# Mutating a nanobody against a DUF1566 domain-containing protein

The target, a DUF1566 domain-containing protein from Pseudomonadota: MKKSIYGLLITTLLLSNSVVAECRYQHSEQASEKRFTINEGQIFDAKTNLTWQRCSLGTHWSSAESCTGKVEYLSLREAKERAALFSDGWRLPNIEELFSLLDMDCTKPSINTKYFPDLVESVEGSPYWSSTEVSDLPILFYFIDFWNGNADGHTEGFHLAVRLVKSS

The starting nanobody, numbered sequentially rather than by an antibody scheme: QVQLVETGGGLVQPGGSLRLSCTASGFTYNQNLMTWYRQAPGKQRELVAVITYSGGFTNYTDSVRGRFTISRDNTKNMVYLQMNSLKPEDTAVYYCNVAFSKSWGQGTQVTVSS

All structures and outcomes here are computed predictions, with nothing measured in a lab.

## Trial 1: N32S

The binder's Asn32, in CDR1, rests against target Asn150 and Ala151 and hydrogen-bonds to the Ala151 backbone. Engineered into the starting design, N32S tightens predicted binding and is carried forward. Serine keeps both interactions with Ala151 and gives up Asn150. A compact polar residue seems sufficient here, though the contacts do not explain the gain.

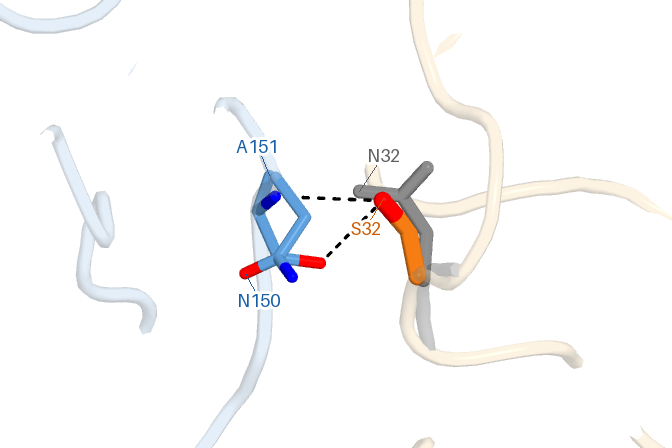
N32S beside target Asn150 and Ala151, with the old side chain gray, the new one orange and target residues blue. Each close-up shows one of several predicted models, with close polar atoms joined by dashes; the discussion ignores those that don't recur across predictions.

## Trial 2: V50F and N59S

In the binder's CDR2, Val50 and Asn59 both touch target Leu137. The predicted affinity conferred by V50F with N59S trails that of the best design so far. Phe50 reaches target Leu140 as well as Leu137, but Ser59 has no stable partner, and binder Tyr29 leaves target Phe99. The lost packing may outweigh the new contact, though either mutation could be responsible.

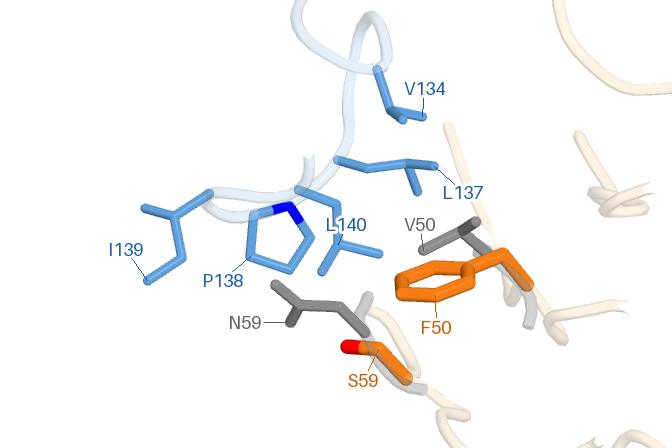
V50F and N59S with target Val134 and Leu137 through Leu140.

## Trial 3: S32I

Binder Ser32 lies against target Ala151, hydrogen-bonded to its backbone. The CDR1 mutation S32I greatly weakens predicted binding. The nanobody can no longer be placed reliably, so there are no new contacts to read. Isoleucine has no hydroxyl to offer, and its branched side chain may crowd the target backbone.

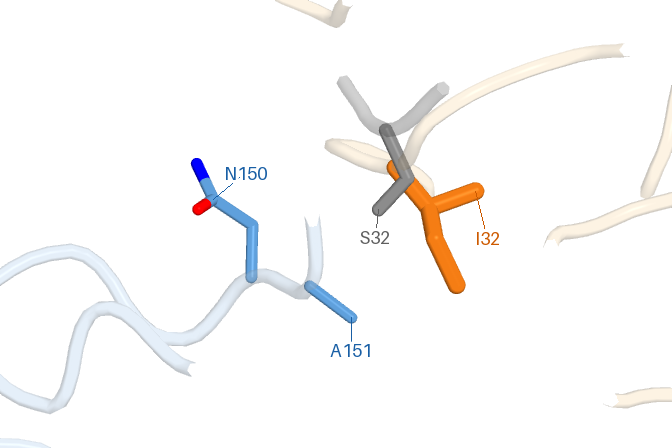
S32I with target Asn150 and Ala151.

## Trial 4: Q31R

Gln31, in CDR1, makes a backbone hydrogen bond to target Asn150. With Q31R on the binder, predicted binding is essentially flat against the best design so far, and the mutation is not adopted. Arginine retains the bond and lies along target Asn148 and Asn150. Contacts also form elsewhere while binder Ser32 loses its packing, with no evident net benefit.

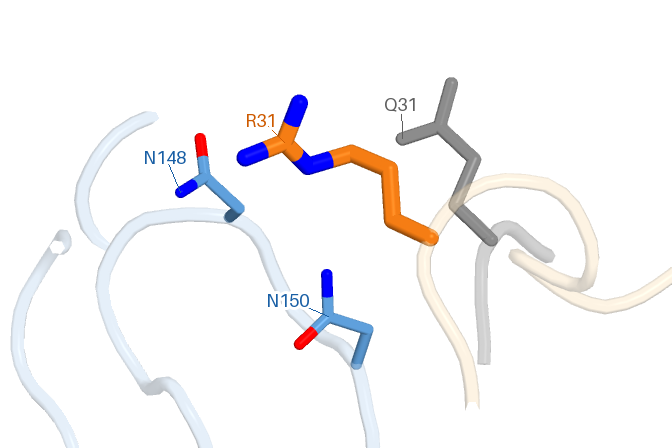
Q31R with target Asn148 and Asn150.

## Trial 5: T28N and Q31R

This trial pairs Q31R with T28N in CDR1, where Thr28 touches target Phe99 and Gln31 bonds to target Asn150. Against the target, the variant is predicted to perform better than the best design so far, and both mutations are kept.

Asn28 hydrogen-bonds to the backbone of target Asn148, Arg31 again meets Asn148 and Asn150, and binder Phe27 gains target Phe99 and Asn150. Since Q31R alone is neutral, the gain probably needs Asn28, alone or with the arginine, and may come from a closer hold on this target loop.

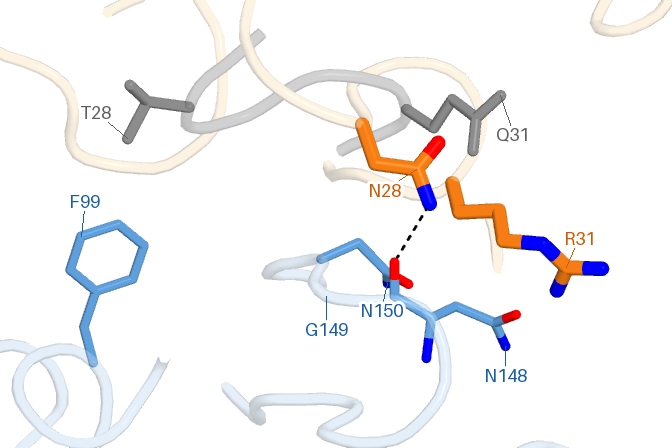
T28N and Q31R with target Phe99, Asn148, Gly149 and Asn150.

## Trial 6: F27Q and L33N

In CDR1, Phe27 contacts target Phe99, Met104, Gly149 and Asn150. Binder Leu33 touches target Val134, Tyr142 and Asp152, and its backbone bonds to Ala151 and Asp152. Introduced into the best design so far, F27Q and L33N sharply loosen predicted binding. No dependable binding arrangement emerges. Polar amides probably substitute poorly for these hydrophobic side chains, but their effects cannot be separated.

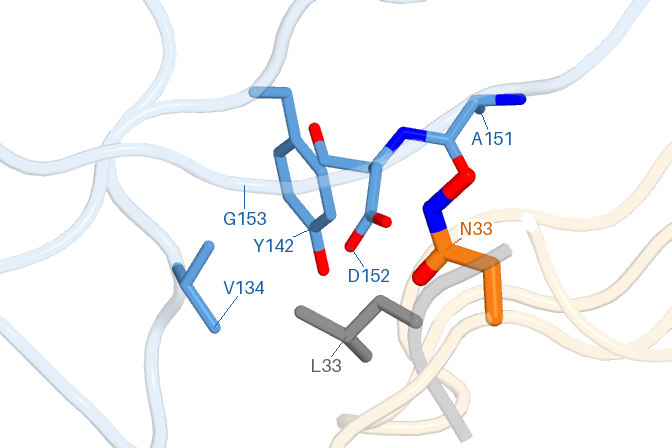
L33N with target Val134, Tyr142 and Ala151 through Gly153.

## Trial 7: N59K and F100P

Asn59 in CDR2 touches target Leu137, while Phe100 in CDR3 sits against target Tyr142 and the helical residues Ile95, Glu96 and Phe99. The modelled affinity with N59K and F100P falls far below that of the best design so far.

The nanobody shifts position. Lys59 touches target Leu137 and Ile139, but Pro100 retains only Phe99. Losing the aromatic ring and constraining the backbone is a plausible cause, although the lysine may contribute.

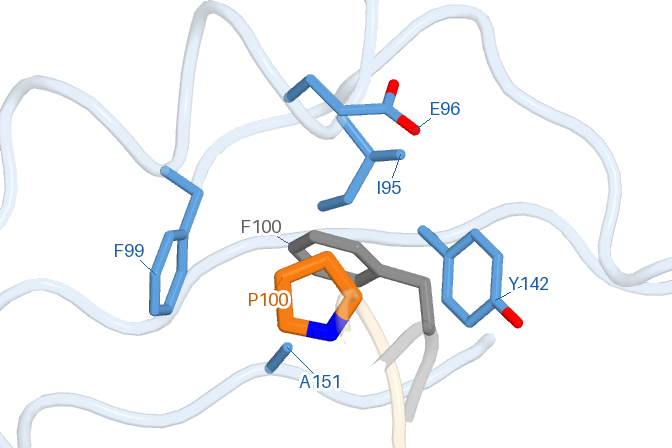
F100P with target Ile95, Glu96, Phe99, Tyr142 and Ala151.

## Trial 8: S54M

Binder Ser54 touches target Phe143 and makes a backbone hydrogen bond to Asp152. The CDR2 mutation S54M strengthens predicted binding and joins the best design so far. Methionine preserves those interactions and extends to target Glu124, His154 and Phe158. Its flexible, nonpolar side chain probably fills a largely aromatic patch that serine is too short to cover.

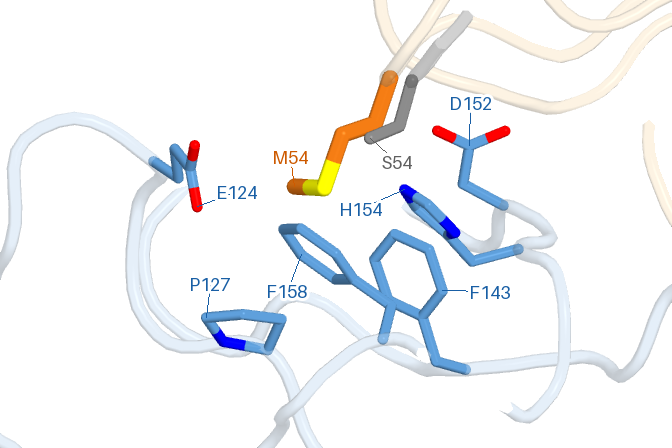
S54M with target Glu124, Phe143, Asp152, His154 and Phe158.

## Trial 9: N30G

Asn30, in CDR1, makes no lasting contact with the target. With N30G on the binder, computed binding is about level with the best design so far, so asparagine stays. Glycine finds no partner either, suggesting that this side chain matters little to the interface.

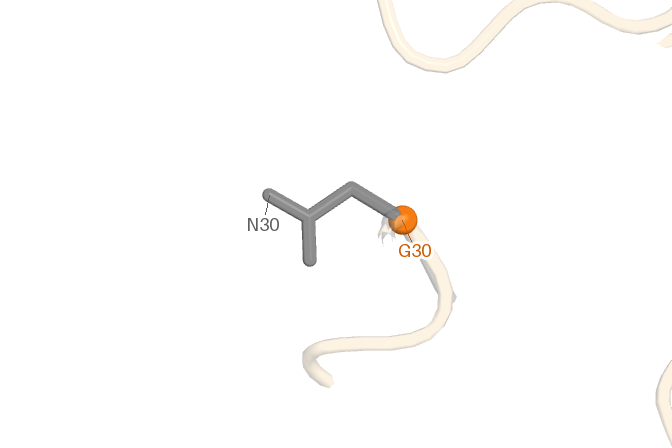
N30G, with no target residue near enough to be drawn.

## Trial 10: N30G and G55D

Here N30G is combined with G55D in CDR2, and neither original residue consistently touches the target. The variant is predicted to perform on par with the best design so far and is set aside. Asp55 leans on target His154 and hydrogen-bonds to it, while binder Phe57 trades His154 for Ile139 and Leu140. One contact with the histidine may simply replace another.

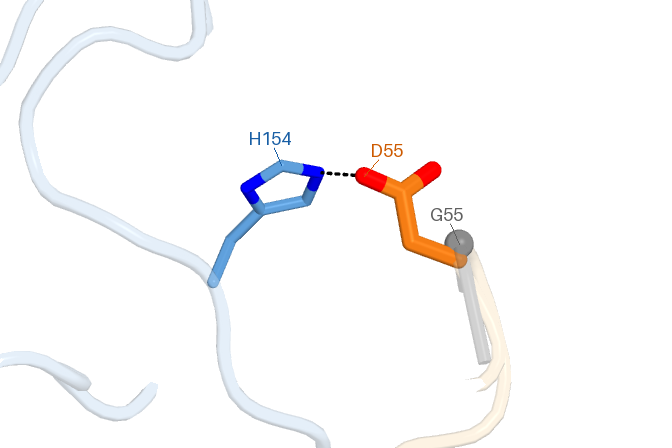
G55D with target His154.

## Trial 11: R31Y and L33N

In CDR1, Arg31 lies along target Asn148 and Asn150, and Leu33 meets target Val134, Tyr142, Ala151 and Asp152. Built into the best design so far, R31Y and L33N loosen predicted binding severely. The complex is too uncertain to assign contacts. Both pairs containing L33N fare badly, which casts suspicion on losing the leucine, but neither isolates it.

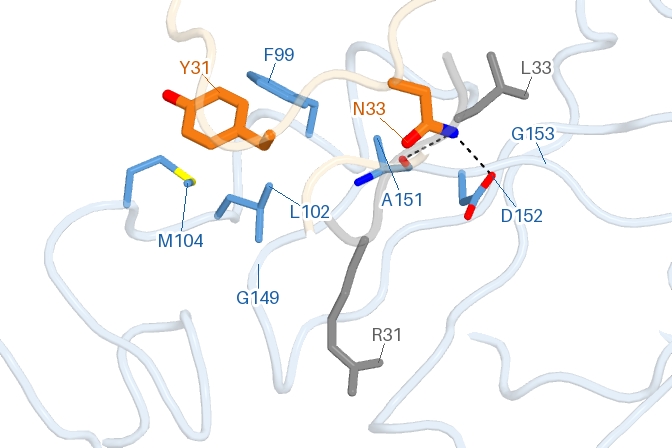
R31Y and L33N with target residues including Phe99, Met104, Ala151 and Asp152.

## Trial 12: N28F

In the current model, Asn28 of CDR1 touches target Gly149 and bonds to that residue's backbone. The predicted affinity conferred by N28F roughly equals that of the best design so far, and Asn28 remains. The ring spreads across target Phe99, Leu102, Met104 and Gly149 through Ala151. Broader packing may just compensate for the lost hydrogen bond, giving a different way to hold the same loop.

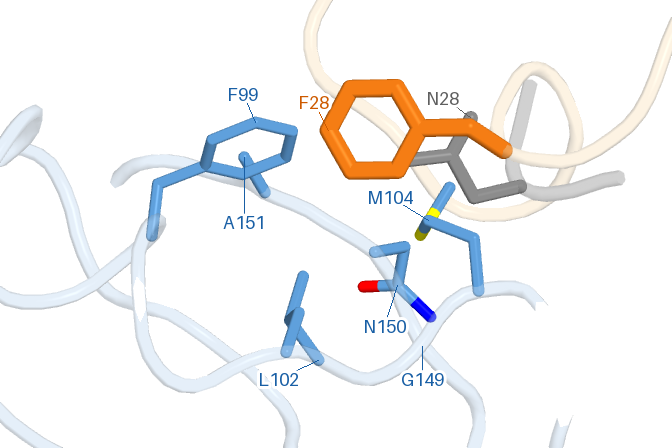
N28F with target Phe99, Leu102, Met104 and Gly149 through Ala151.

## Trial 13: M54K

Binder Met54 nestles among target Glu124, Phe143, His154 and Phe158. The CDR2 mutation M54K weakens predicted binding relative to the best design so far. Lysine forms a salt bridge with Glu124 and keeps Phe143 and the backbone bond to target Asp152, but loses His154 and Phe158. The charge pair apparently cannot repay the lost packing and the cost of partly removing lysine from water.

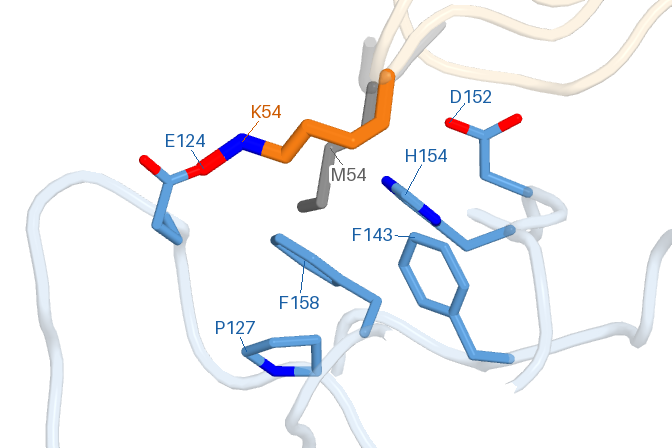
M54K with target Glu124, Phe143, Asp152, His154 and Phe158.

## Trial 14: T52P and F100W

Thr52 in CDR2 touches target Leu140 and Gly153, and Phe100 in CDR3 contacts target Ile95, Glu96, Phe99 and Tyr142. With T52P and F100W on the binder, predicted binding drops steeply from the best design so far.

Pro52 only grazes target Asp152, and Trp100 gains Ala151 but loses Ile95 and Glu96. Binder Met54 also parts from target Glu124 and Phe143. Proline may distort CDR2, tryptophan may fit the helix poorly, or both.

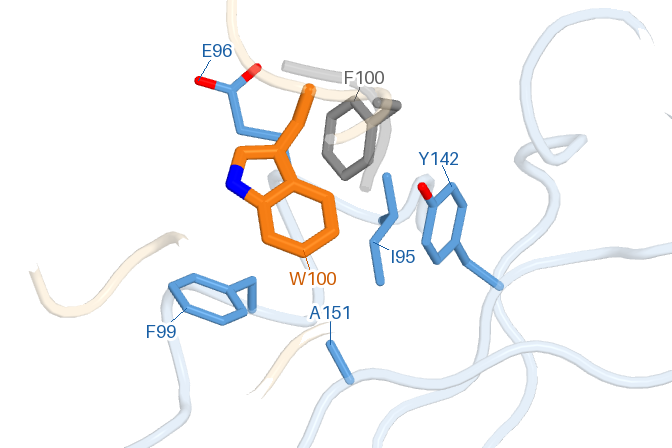
F100W with target Ile95, Glu96, Phe99, Tyr142 and Ala151, with the old binder superimposed on the new pose.

## Trial 15: N28T and R31F

These CDR1 mutations replace Asn28, which bonds to target Gly149, and Arg31, which contacts target Asn148 and Asn150. The variant is predicted to perform worse than the best design so far. Thr28 touches target Met104 instead, and Phe31 keeps only the backbone bond to Asn150. A looser hold on this loop would agree with trial 5, though neither mutation can be blamed alone.

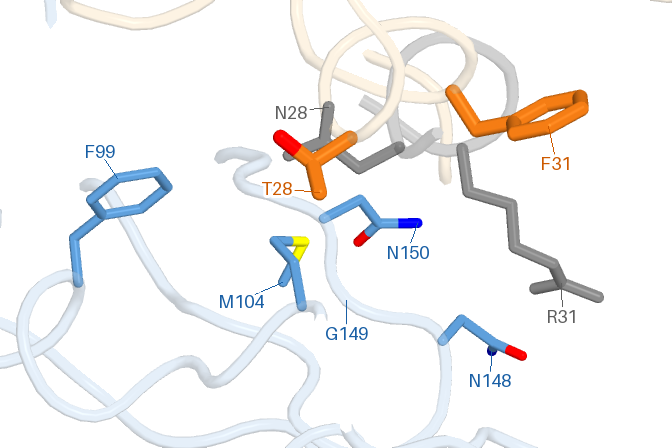
N28T and R31F with target Phe99, Met104 and Asn148 through Asn150.

## Trial 16: F27P and A99V

Phe27 in CDR1 now rests on target Met104 and Gly149, while Ala99 in CDR3 touches target Ala151 and makes a backbone bond to Tyr142. Added to the best design so far, F27P and A99V greatly loosen modelled binding.

Pro27 scarcely reaches Met104, and Val99 touches Tyr142 and Ala151 without the hydrogen bond. Binder Leu33 also loses its bond to target Asp152. Both the missing ring and disturbed backbone geometry could contribute.

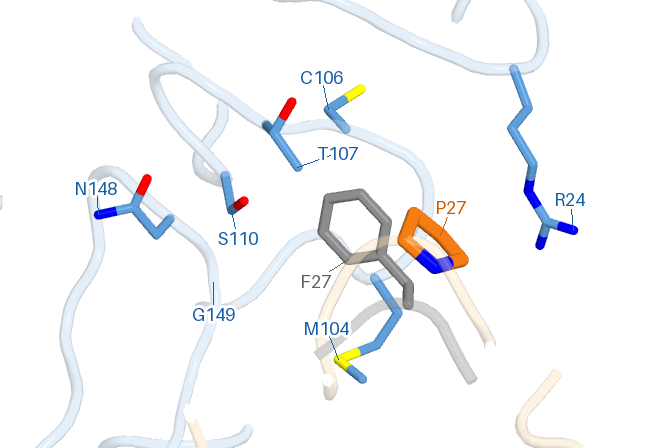
F27P with target residues including Met104, Asn148 and Gly149.

## Trial 17: Y53K

Tyr53, in CDR2, makes a backbone hydrogen bond to target Asp152. The predicted affinity conferred by Y53K lags far behind that of the best design so far. The nanobody has no trustworthy placement, despite acidic target residues nearby that might attract lysine. A backbone contact does not explain so large a loss; perhaps the ring supports the shape of CDR2.

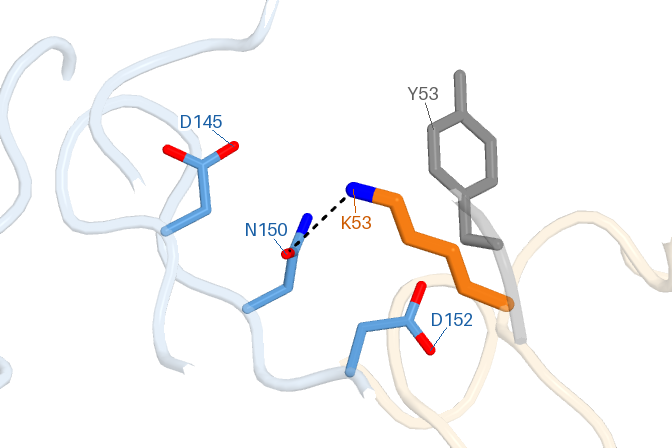
Y53K with target Asp145, Asn150 and Asp152.

## Trial 18: S32N

Binder Ser32 hydrogen-bonds to the backbone of target Ala151. The CDR1 reversion S32N leaves predicted binding about as it is, and serine is retained. Asparagine keeps that bond and adds packing and a hydrogen bond to target Asn150. Serine's advantage in trial 1 therefore seems to depend on the surrounding sequence.

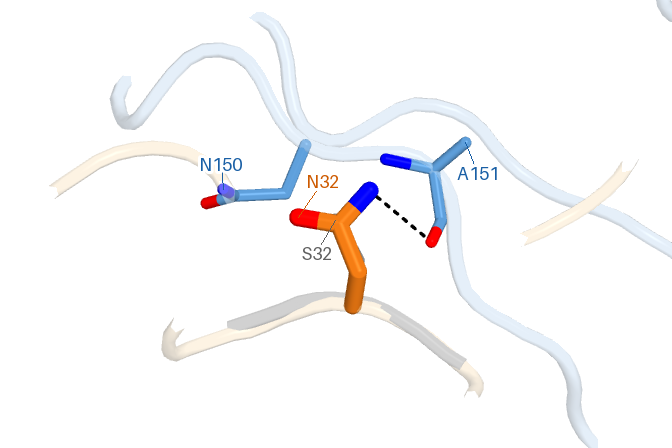
S32N with target Asn150 and Ala151.

## The final design and what this target wants

The best design overall comes from trial 8. It carries T28N, Q31R, N32S and S54M and is predicted to bind far better than the starting nanobody.

Its sequence: QVQLVETGGGLVQPGGSLRLSCTASGFNYNRSLMTWYRQAPGKQRELVAVITYMGGFTNYTDSVRGRFTISRDNTKNMVYLQMNSLKPEDTAVYYCNVAFSKSWGQGTQVTVSS

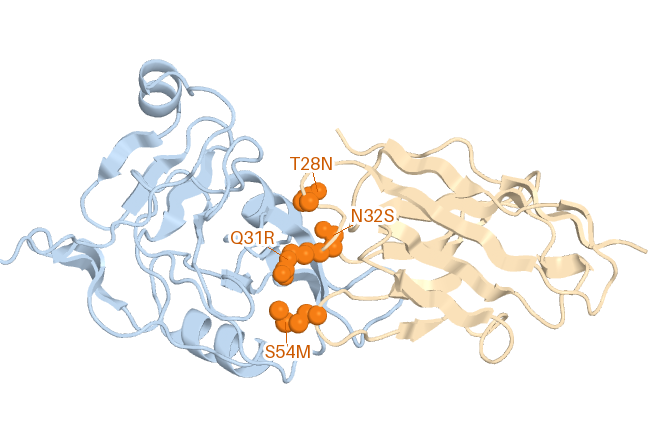
The final complex, with the target pale blue, the binder pale orange and side chains that differ from the start as orange spheres.

The predictions favor a binder that lays hydrogen bonds along target Asn150 to Asp152, mostly from its own backbone, and surrounds them with hydrophobic packing. Binder positions 31 to 33, 53 and 54 supply those bonds. Around them, binder Phe27 covers target Met104, Leu33 meets target Val134 and Tyr142, and Leu47, Val50 and Asn59 gather around target Leu137. Binder Phe100 sits on the target helix, where binder Lys102 forms a salt bridge with Glu96.

Position 54 shows a clear preference for a long, nonpolar side chain, with methionine ahead of both serine and lysine. Position 32 suits a small polar residue, serine or asparagine. Position 28 appears to favor a side chain that reaches the target loop around Gly149, whether asparagine or phenylalanine. Glycine at 30 and aspartate at 55 are tolerated without benefit.

The predictions argue against isoleucine at 32 and lysine at 53. They also disfavor replacing Phe27, Leu33 or Phe100, or putting proline at contact positions, although that evidence comes entirely from paired mutations. An added contact, even a salt bridge, need not improve predicted binding, particularly when it costs existing packing.